# Sequence changes in a minibinder against a putative Streptomyces endonuclease

The surface this binder covers is made mostly of loops, with short stretches of strand and helix, and mixes nonpolar, polar and charged side chains. It belongs to a putative restriction endonuclease domain-containing protein from Streptomyces. Every structure and binding outcome here is a computational prediction, not an assay result.

Target sequence: MTVPRLAHVRADDENAWMFPPAGGWRFDQVKGLELDFDWELVDGVIAPRAQAGLWQNHVRGRLRGVLEAARAEPYQVVGGQCVMVDERNAPEPDLIVFDHRGLDFFGTECVPVEQVVLVVEVVPPGSRQDQRPLFAPSEVPYYWRVELDREQKLAVHEYWLNADTLSYFPAPSHPVHHDKLVTELPFPVEVDLDALVGF

Starting binder, 81 residues: MSEKDKKTFEIAEETLISILEKNADKLTEAQIKLGKSLLDFSPESYIQASKKDLKILAKFANIFREEFGGDDGEDLMDLLN

The two are predicted to dock like this:
């Protein structure tokens, strides 16, 4: 694949990802790309993903287990899975909850965004990462931002979709969960947040 | 990550910010979005930034500096050695 770019910048294999064509990359152009780092496609840009550390991976795994235990049909839970928003947007959120019906278990590359009901992002302190502007216009009903503070305590910011504005608003009465996450959407979930941190 | 690597990361981040600010009128929308996505790394978090993260940021900053900034400043990939 050739990359339209400024004429004096080399388009060698290692750097080609940095120079999207006019209009940005499309998923079918880049889906086989192997880079030395994790990445996702957002707004036509191959966006590197920072390497997660042990705490982040452990919290994600435990939270996935909580969601797996709480879910009912037709929902499934997966981490490290791209979501097909459109041809220029295949993000890879930390966890998703999705309706599995109709999906080809062995052939699906990215889960169609219209089947996603919850996106969960586990972010380090001070992170500017925010994919709510991507998922709200895609009509994903629920979004959780899980933040670790400087005292090594988790907080879960729960967002609900306003389908009229295609934006998220904090869940009424429980916009932020400290110590214990208790919510009924997308299904009943109750977890001691301190139990997710540490061995 | 070593203290040298942390300092290199900070220099690369500052370089990228400077390039984006000084050259906004010369960058394509996709290049601006890529630069912003690279700034979403959280080097001062409880997560240690990896050598891979540092290499990505340094390569981007160097290539953009060559394109827009001329010859000032240290080659950020040399700092990784």
């Amino acid at each position: 694949m050739t990359v339209p770019r400024l004429a004096h910048v080399r388009a060698d294999d290692e750097n080609a990802w940095m120079f999207p064509p006019a209009g940005g990359w499309r998923f079918d152009q880049v889906k086989g790309l192997e880079l030395d780092f994790d990445w996702e496609l957002v707004d036509g840009v191959i966006a590197p993903r920072a390497q997660a550390g042990l705490w982040q991976n452990h919290v994600r795994g435990r939270l996935r287990g909580v969601l797996e235990a709480a879910r009912a049909e037709p929902y499934q839970v997966v981490g490290g899975q791209c979501v097909m928003v459109d041809e220029r947007n295949a993000p890879e959120p930390d966890l998703i909850v999705f309706d599995h019906r109709g999906l080809d278990f062995f052939g699906t590359e990215c889960v169609p965004v219209e089947q996603v009901v919850l996106v969960v992002e586990v972010v380090p302190p001070g992170s500017r990462q925010d994919q709510r502007p991507l998922f709200a216009p895609s009509e994903v009903p629920y979004y959780w931002r899980v933040e670790l503070d400087r005292e090594q305590k988790l907080a879960v910011h729960e967002y609900w979709l306003n389908a009229d504005t295609l934006s998220y608003f904090p869940a009424p009465s429980h916009p932020v969960h400290h110590d214990k996450l208790v919510t009924e959407l997308p299904f009943p979930v109750e977890v001691d947040l301190d139990a997710l941190v540490g061995f | 990550m070593s203290e040298k690597d942390k300092k290199t990361f900070e220099i690369a981040e500052e370089t990228l910010i400077s390039i984006l600010e000084k050259n906004a009128d010369k960058l394509t929308e996709a290049q601006i979005k890529l630069g912003k996505s690279l700034l979403d790394f959280s080097p001062e978090s409880y997560i240690q930034a990896s050598k891979k993260d540092l290499k990505i940021l340094a390569k981007f900053a160097n290539i953009f500096r060559e394109e827009f900034g001329g010859d000032d400043g240290e080659d950020l990939m040399d700092l990784l050695n």

Each trial makes a change to the best design so far, which at first is the starting binder.

## Trial 1: E13P

Q: Binder E13, in helix 1, has no assignable contacts because the starting design cannot be placed reliably on the target. What does proline do here?

A: Predicted affinity is lower, and E13 stays. The placement remains uncertain, so contacts offer no explanation, though proline may disrupt the helix.

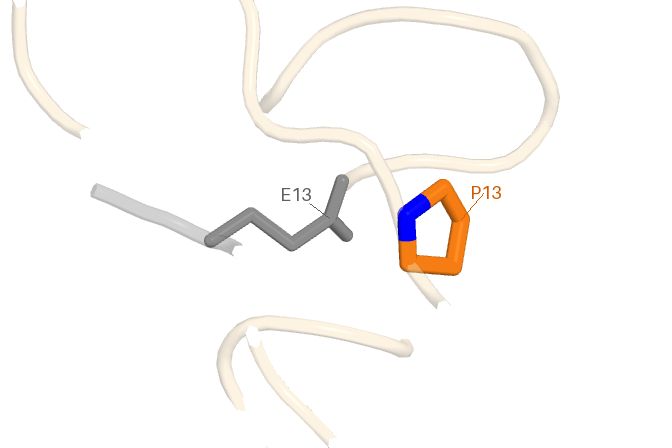
E13P, with the old binder overlaid on the new pose, has no target residue near enough to draw; close-ups show old side chains gray, new ones orange and target residues blue. Only one of the repeated predictions is pictured each time, with dashes for its possible hydrogen bonds; the text goes by what most predictions agree on, which may be fewer bonds.

## Trial 2: D40E

Q: Binder D40, in helix 2, likewise has no dependable contacts. What follows from lengthening this acidic side chain?

A: Predicted binding is about the same, so D40 is retained. Glutamate preserves the charge, and the binder's position is still unresolved.

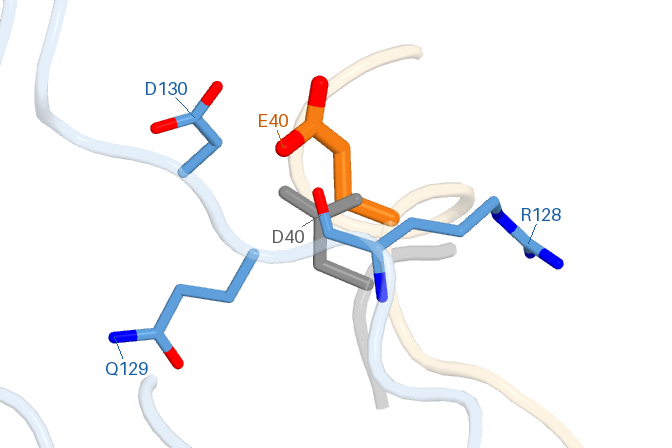
D40E beside target R128, Q129 and D130.

## Trial 3: L34M

Q: The partners of binder L34, in helix 2, are also uncertain. How does methionine compare?

A: The design is predicted to bind more tightly, and L34M is carried forward. The binder now has a credible placement, with M34 against target W17, M18, P20 and V45. A flexible, unbranched side chain probably fits this hydrophobic patch better than leucine.

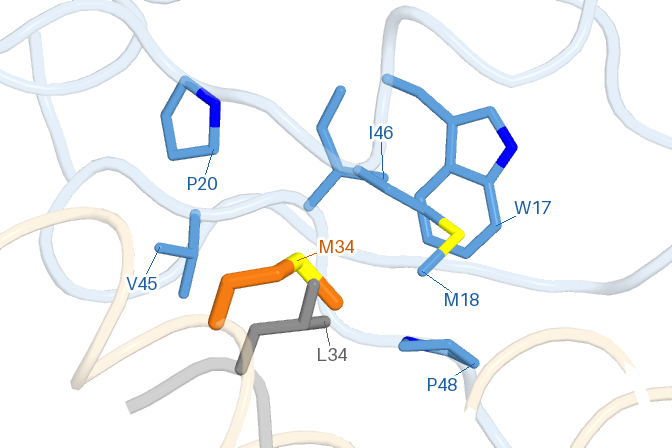
L34M with target W17, M18, P20, V45, I46 and P48.

## Trial 4: S42Y

Q: Binder S42, in helix 2, only grazes target R128. What happens with a tyrosine ring in its place?

A: Predicted affinity hardly moves, and S42 stays. Y42 finds no lasting partner. Binder E13 loses a salt bridge to target R128 and binder D53 loses contact with target A50, apparently at little net cost.

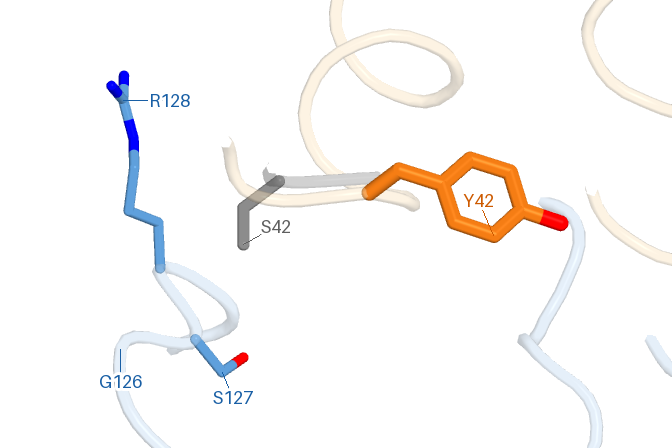
S42Y near target G126, S127 and R128.

## Trial 5: Q31V

Q: Binder Q31, in helix 2, brushes target P20. What is the effect of the smaller, nonpolar valine?

A: The modelled interaction gets much weaker, and the change is dropped. The binder can no longer be placed reliably. So light a contact does not explain this, though valine's poor helix-forming tendency may contribute.

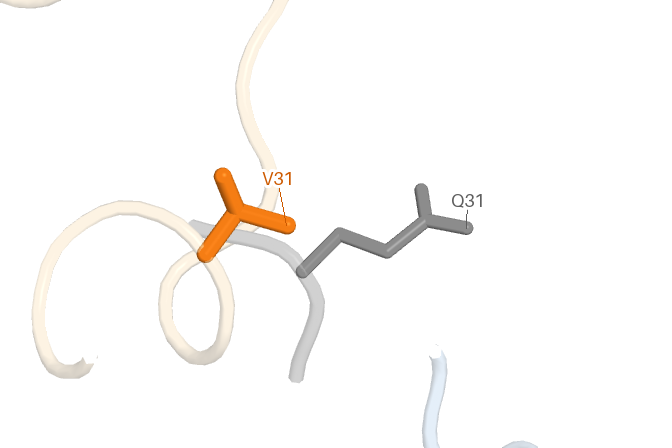
Q31V, with no target residue near enough to draw.

## Trial 6: K52L

Q: Binder K52, in helix 3, hydrogen-bonds to the backbone of target D36. How does leucine fare?

A: It is predicted to weaken binding, so K52 remains. L52 only skims target D36, F37 and Q51, and binder S37 loses contact with target A47. Leucine's side chain cannot donate a hydrogen bond, and its glancing contacts probably fail to compensate.

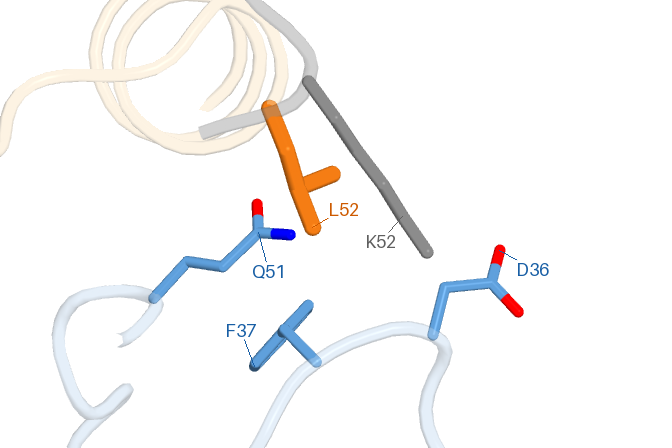
K52L with target D36, F37 and Q51.

## Trial 7: F60L

Q: Binder F60, in helix 3, rests against target W17, M18 and F37. What comes of trading its ring for leucine?

A: Predicted affinity is higher, and F60L joins the best design so far. L60 keeps those partners and adds target P48. Elsewhere, binder Y46 gains contact with target A50, while binder K33 loses its salt bridge to target D43. The smaller hydrophobic side chain may let the surfaces settle together more closely.

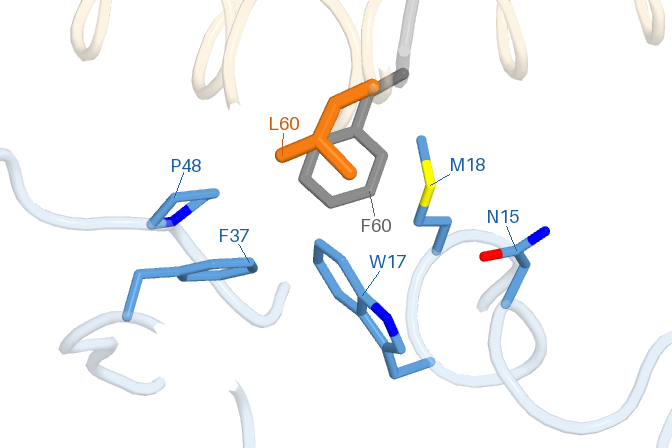
F60L with target N15, W17, M18, F37 and P48.

## Trial 8: I56F

Q: Binder I56, in helix 3, lies against target F37. What does phenylalanine do there?

A: The change is computed to be unfavorable, and I56 stays. F56 touches target F37 and P48, the bridge from binder K33 to target D43 returns, and binder I47 reaches target P125. However, binder L60 loses target F37, and binder D53 loses both target A50 and its hydrogen bond to the target Q51 backbone. The ring probably crowds its neighbors out of position.

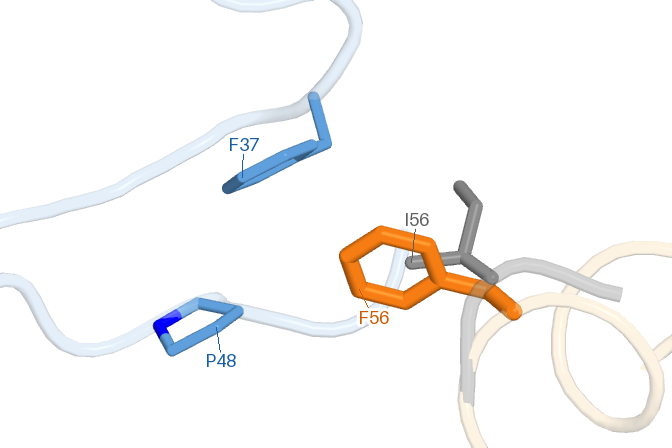
I56F with target F37 and P48.

## Trial 9: M34Y

Q: Binder M34, in helix 2, now contacts target W17, M18 and V45. How does tyrosine compare?

A: The design is predicted to bind far more weakly, so M34 is kept. With Y34 there is no trustworthy placement, just as with the original leucine. This patch seems to need methionine's slim, adaptable shape, which a rigid ring cannot copy.

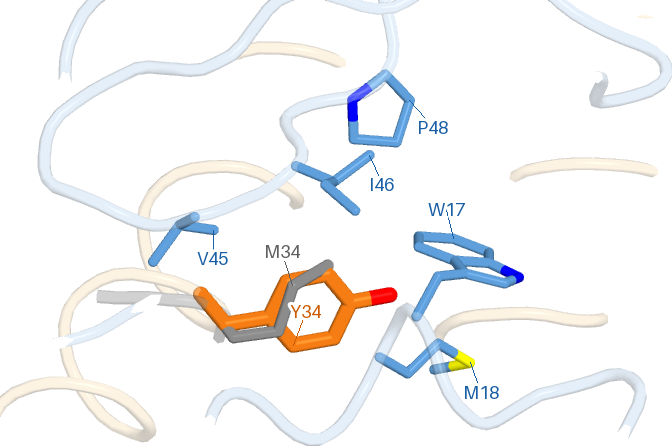
M34Y with target W17, M18, V45, I46 and P48.

## Trial 10: E74I

Q: Binder E74 sits in a loop and makes no persistent contact with the target. What happens with isoleucine?

A: The modelled interaction gets stronger, and E74I is carried forward. I74 has no regular partner either. Binder E44 gains contact with target R128 and binder Q48 with target P124, while binder Y46 loses target A50. The effect appears indirect, and the contacts do not reveal its cause.

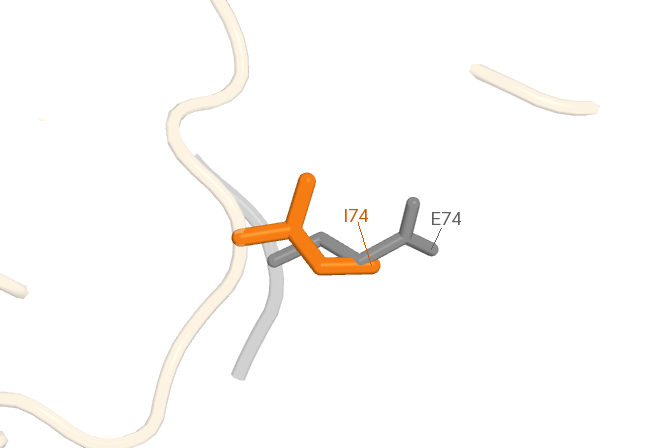
E74I, with no target residue within drawing range.

## Trial 11: E44D

Q: Binder E44, in helix 2, touches target G126 and R128 and forms a salt bridge with that arginine. What does the shorter aspartate do?

A: Predicted affinity is lower, so E44 stays. D44 keeps its contact and salt bridge with target R128 but no longer reaches target G126. Reach along this loop seems to matter even when charge is preserved.

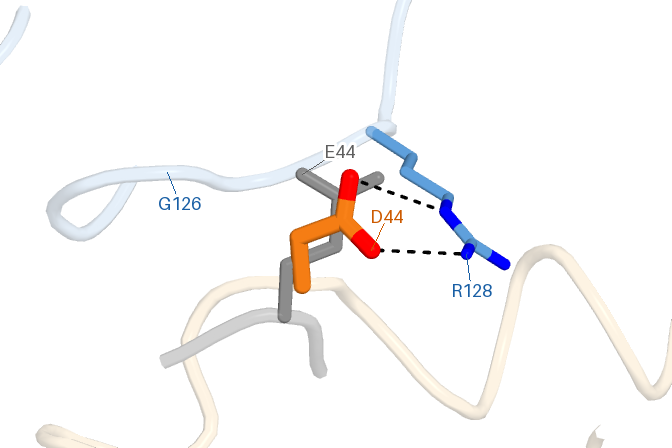
E44D with target G126 and R128.

## Trial 12: D53Y

Q: Binder D53, in helix 3, touches target A50 and hydrogen-bonds to the target Q51 backbone. How does tyrosine fare?

A: It is predicted to weaken binding greatly, and D53 is retained. The binder's placement becomes unreliable. Tyrosine probably cannot reproduce the short-range backbone bond and may be too bulky this close to the target loop.

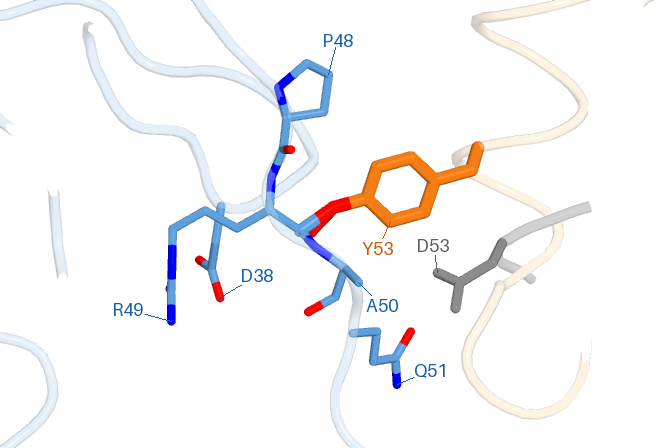
D53Y with target D38, P48, R49, A50 and Q51.

## Trial 13: P43E

Q: Binder P43, in helix 2, has no consistent partner on the target. What follows from glutamate here?

A: Predicted affinity is much higher, and P43E enters the best design so far. E43 forms a salt bridge with target R128, which loses its contacts with binder E13, E44 and the L39 backbone. Binder E44 now hydrogen-bonds to target S127, and binder I47 meets target P124 and S127. A well-placed charge probably helps reseat the helix against this loop, and removing proline may also contribute.

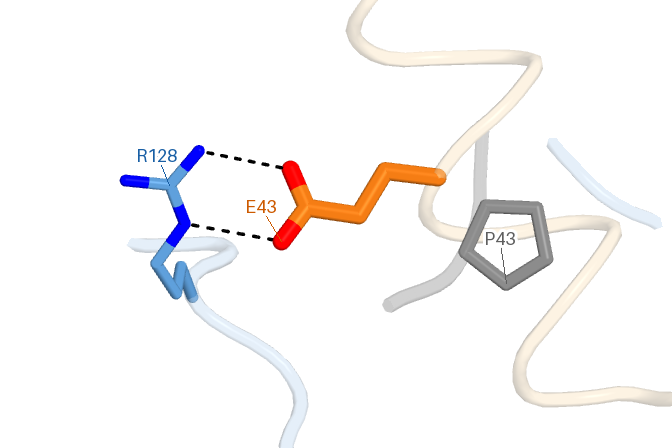
P43E with target R128.

## Trial 14: L38E

Q: Binder L38, in helix 2, sits against target P48. What does glutamate do at this position?

A: The change is computed to be strongly unfavorable, and L38 stays. No dependable placement remains. The likely cause is replacing a hydrophobic contact with a charge that is costly to bury against proline.

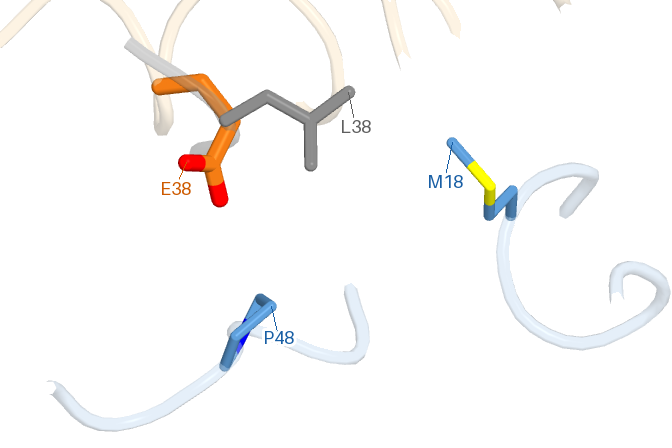
L38E with target M18 and P48.

## Trial 15: E67M

Q: Binder E67, in helix 3, forms a salt bridge with target R10 and touches target F19. How does methionine compare?

A: The modelled interaction is essentially unchanged, so E67 remains. M67 keeps the contact with target F19 but lacks the salt bridge. Either that bridge contributes little, or methionine's nonpolar surface offsets its loss.

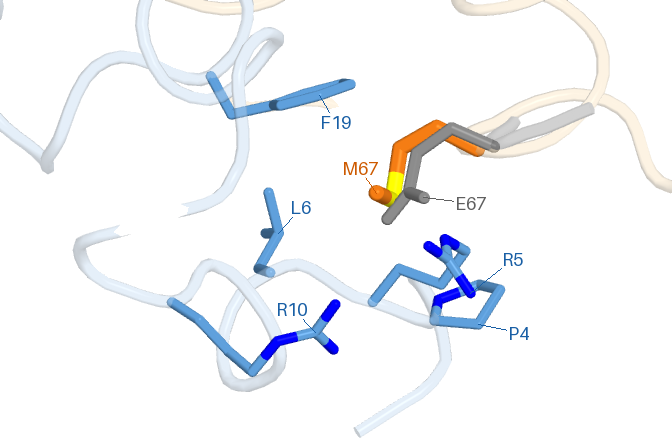
E67M with target P4, R5, L6, R10 and F19.

## Trial 16: F64M

Q: Binder F64, in helix 3, leans on target M18. What happens with methionine instead?

A: Predicted affinity stays about level, and F64 is kept. M64 still touches target M18, while binder M34 gains target P20 and binder E44 gains a hydrogen bond to the target R128 backbone. Either hydrophobic side chain seems adequate here.

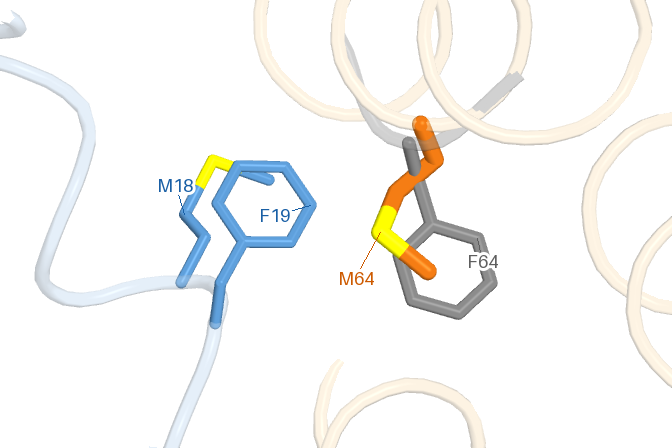
F64M with target M18 and F19.

## The resulting design and what the target favors

The best design overall is L34M/P43E/F60L/E74I. It is predicted to bind far more tightly than the starting binder, and its modelled interface is well defined.

Final sequence: MSEKDKKTFEIAEETLISILEKNADKLTEAQIKMGKSLLDFSEESYIQASKKDLKILAKLANIFREEFGGDDGIDLMDLLN

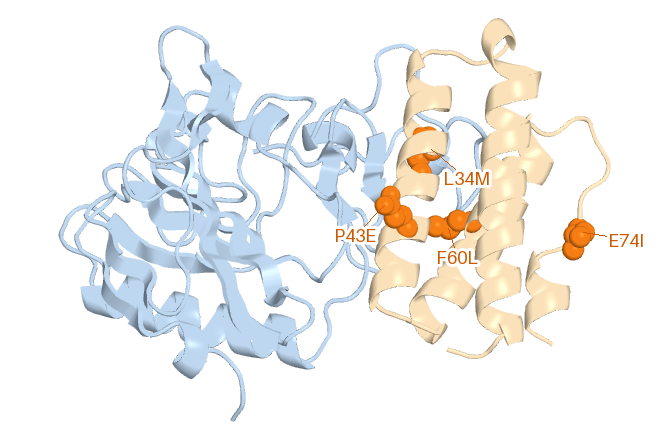
The whole final complex, with the target pale blue, the binder pale orange and side chains that differ from the start as orange spheres.

The predictions favor closely fitted hydrophobic side chains, from binder helices 2 and 3, over target W17, M18, F37, V45 and P48. On the binder, that means methionine at 34, leucine at 38 and 60, and isoleucine at 56. Binder F41 covers target P48, R49 and A50, and binder I63 and F68 touch target F19, though these positions are untested. Binder position 64 accepts phenylalanine or methionine.

Around that patch, the predictions favor polar side chains with suitable reach: binder E43 for target R128, binder E44 for the loop around target S127, and binder K52 and D53 for the target backbone at D36 and Q51. The salt bridge from binder E67 to target R10 appears replaceable. Binder Q31 and I74 are preferred for reasons the contacts leave open.

The predictions argue against aromatic rings at binder positions 34, 53, 56 and 60, a negative charge at 38, a shortened acid at 44, leucine at 52, valine at 31, and proline at 13 or 43.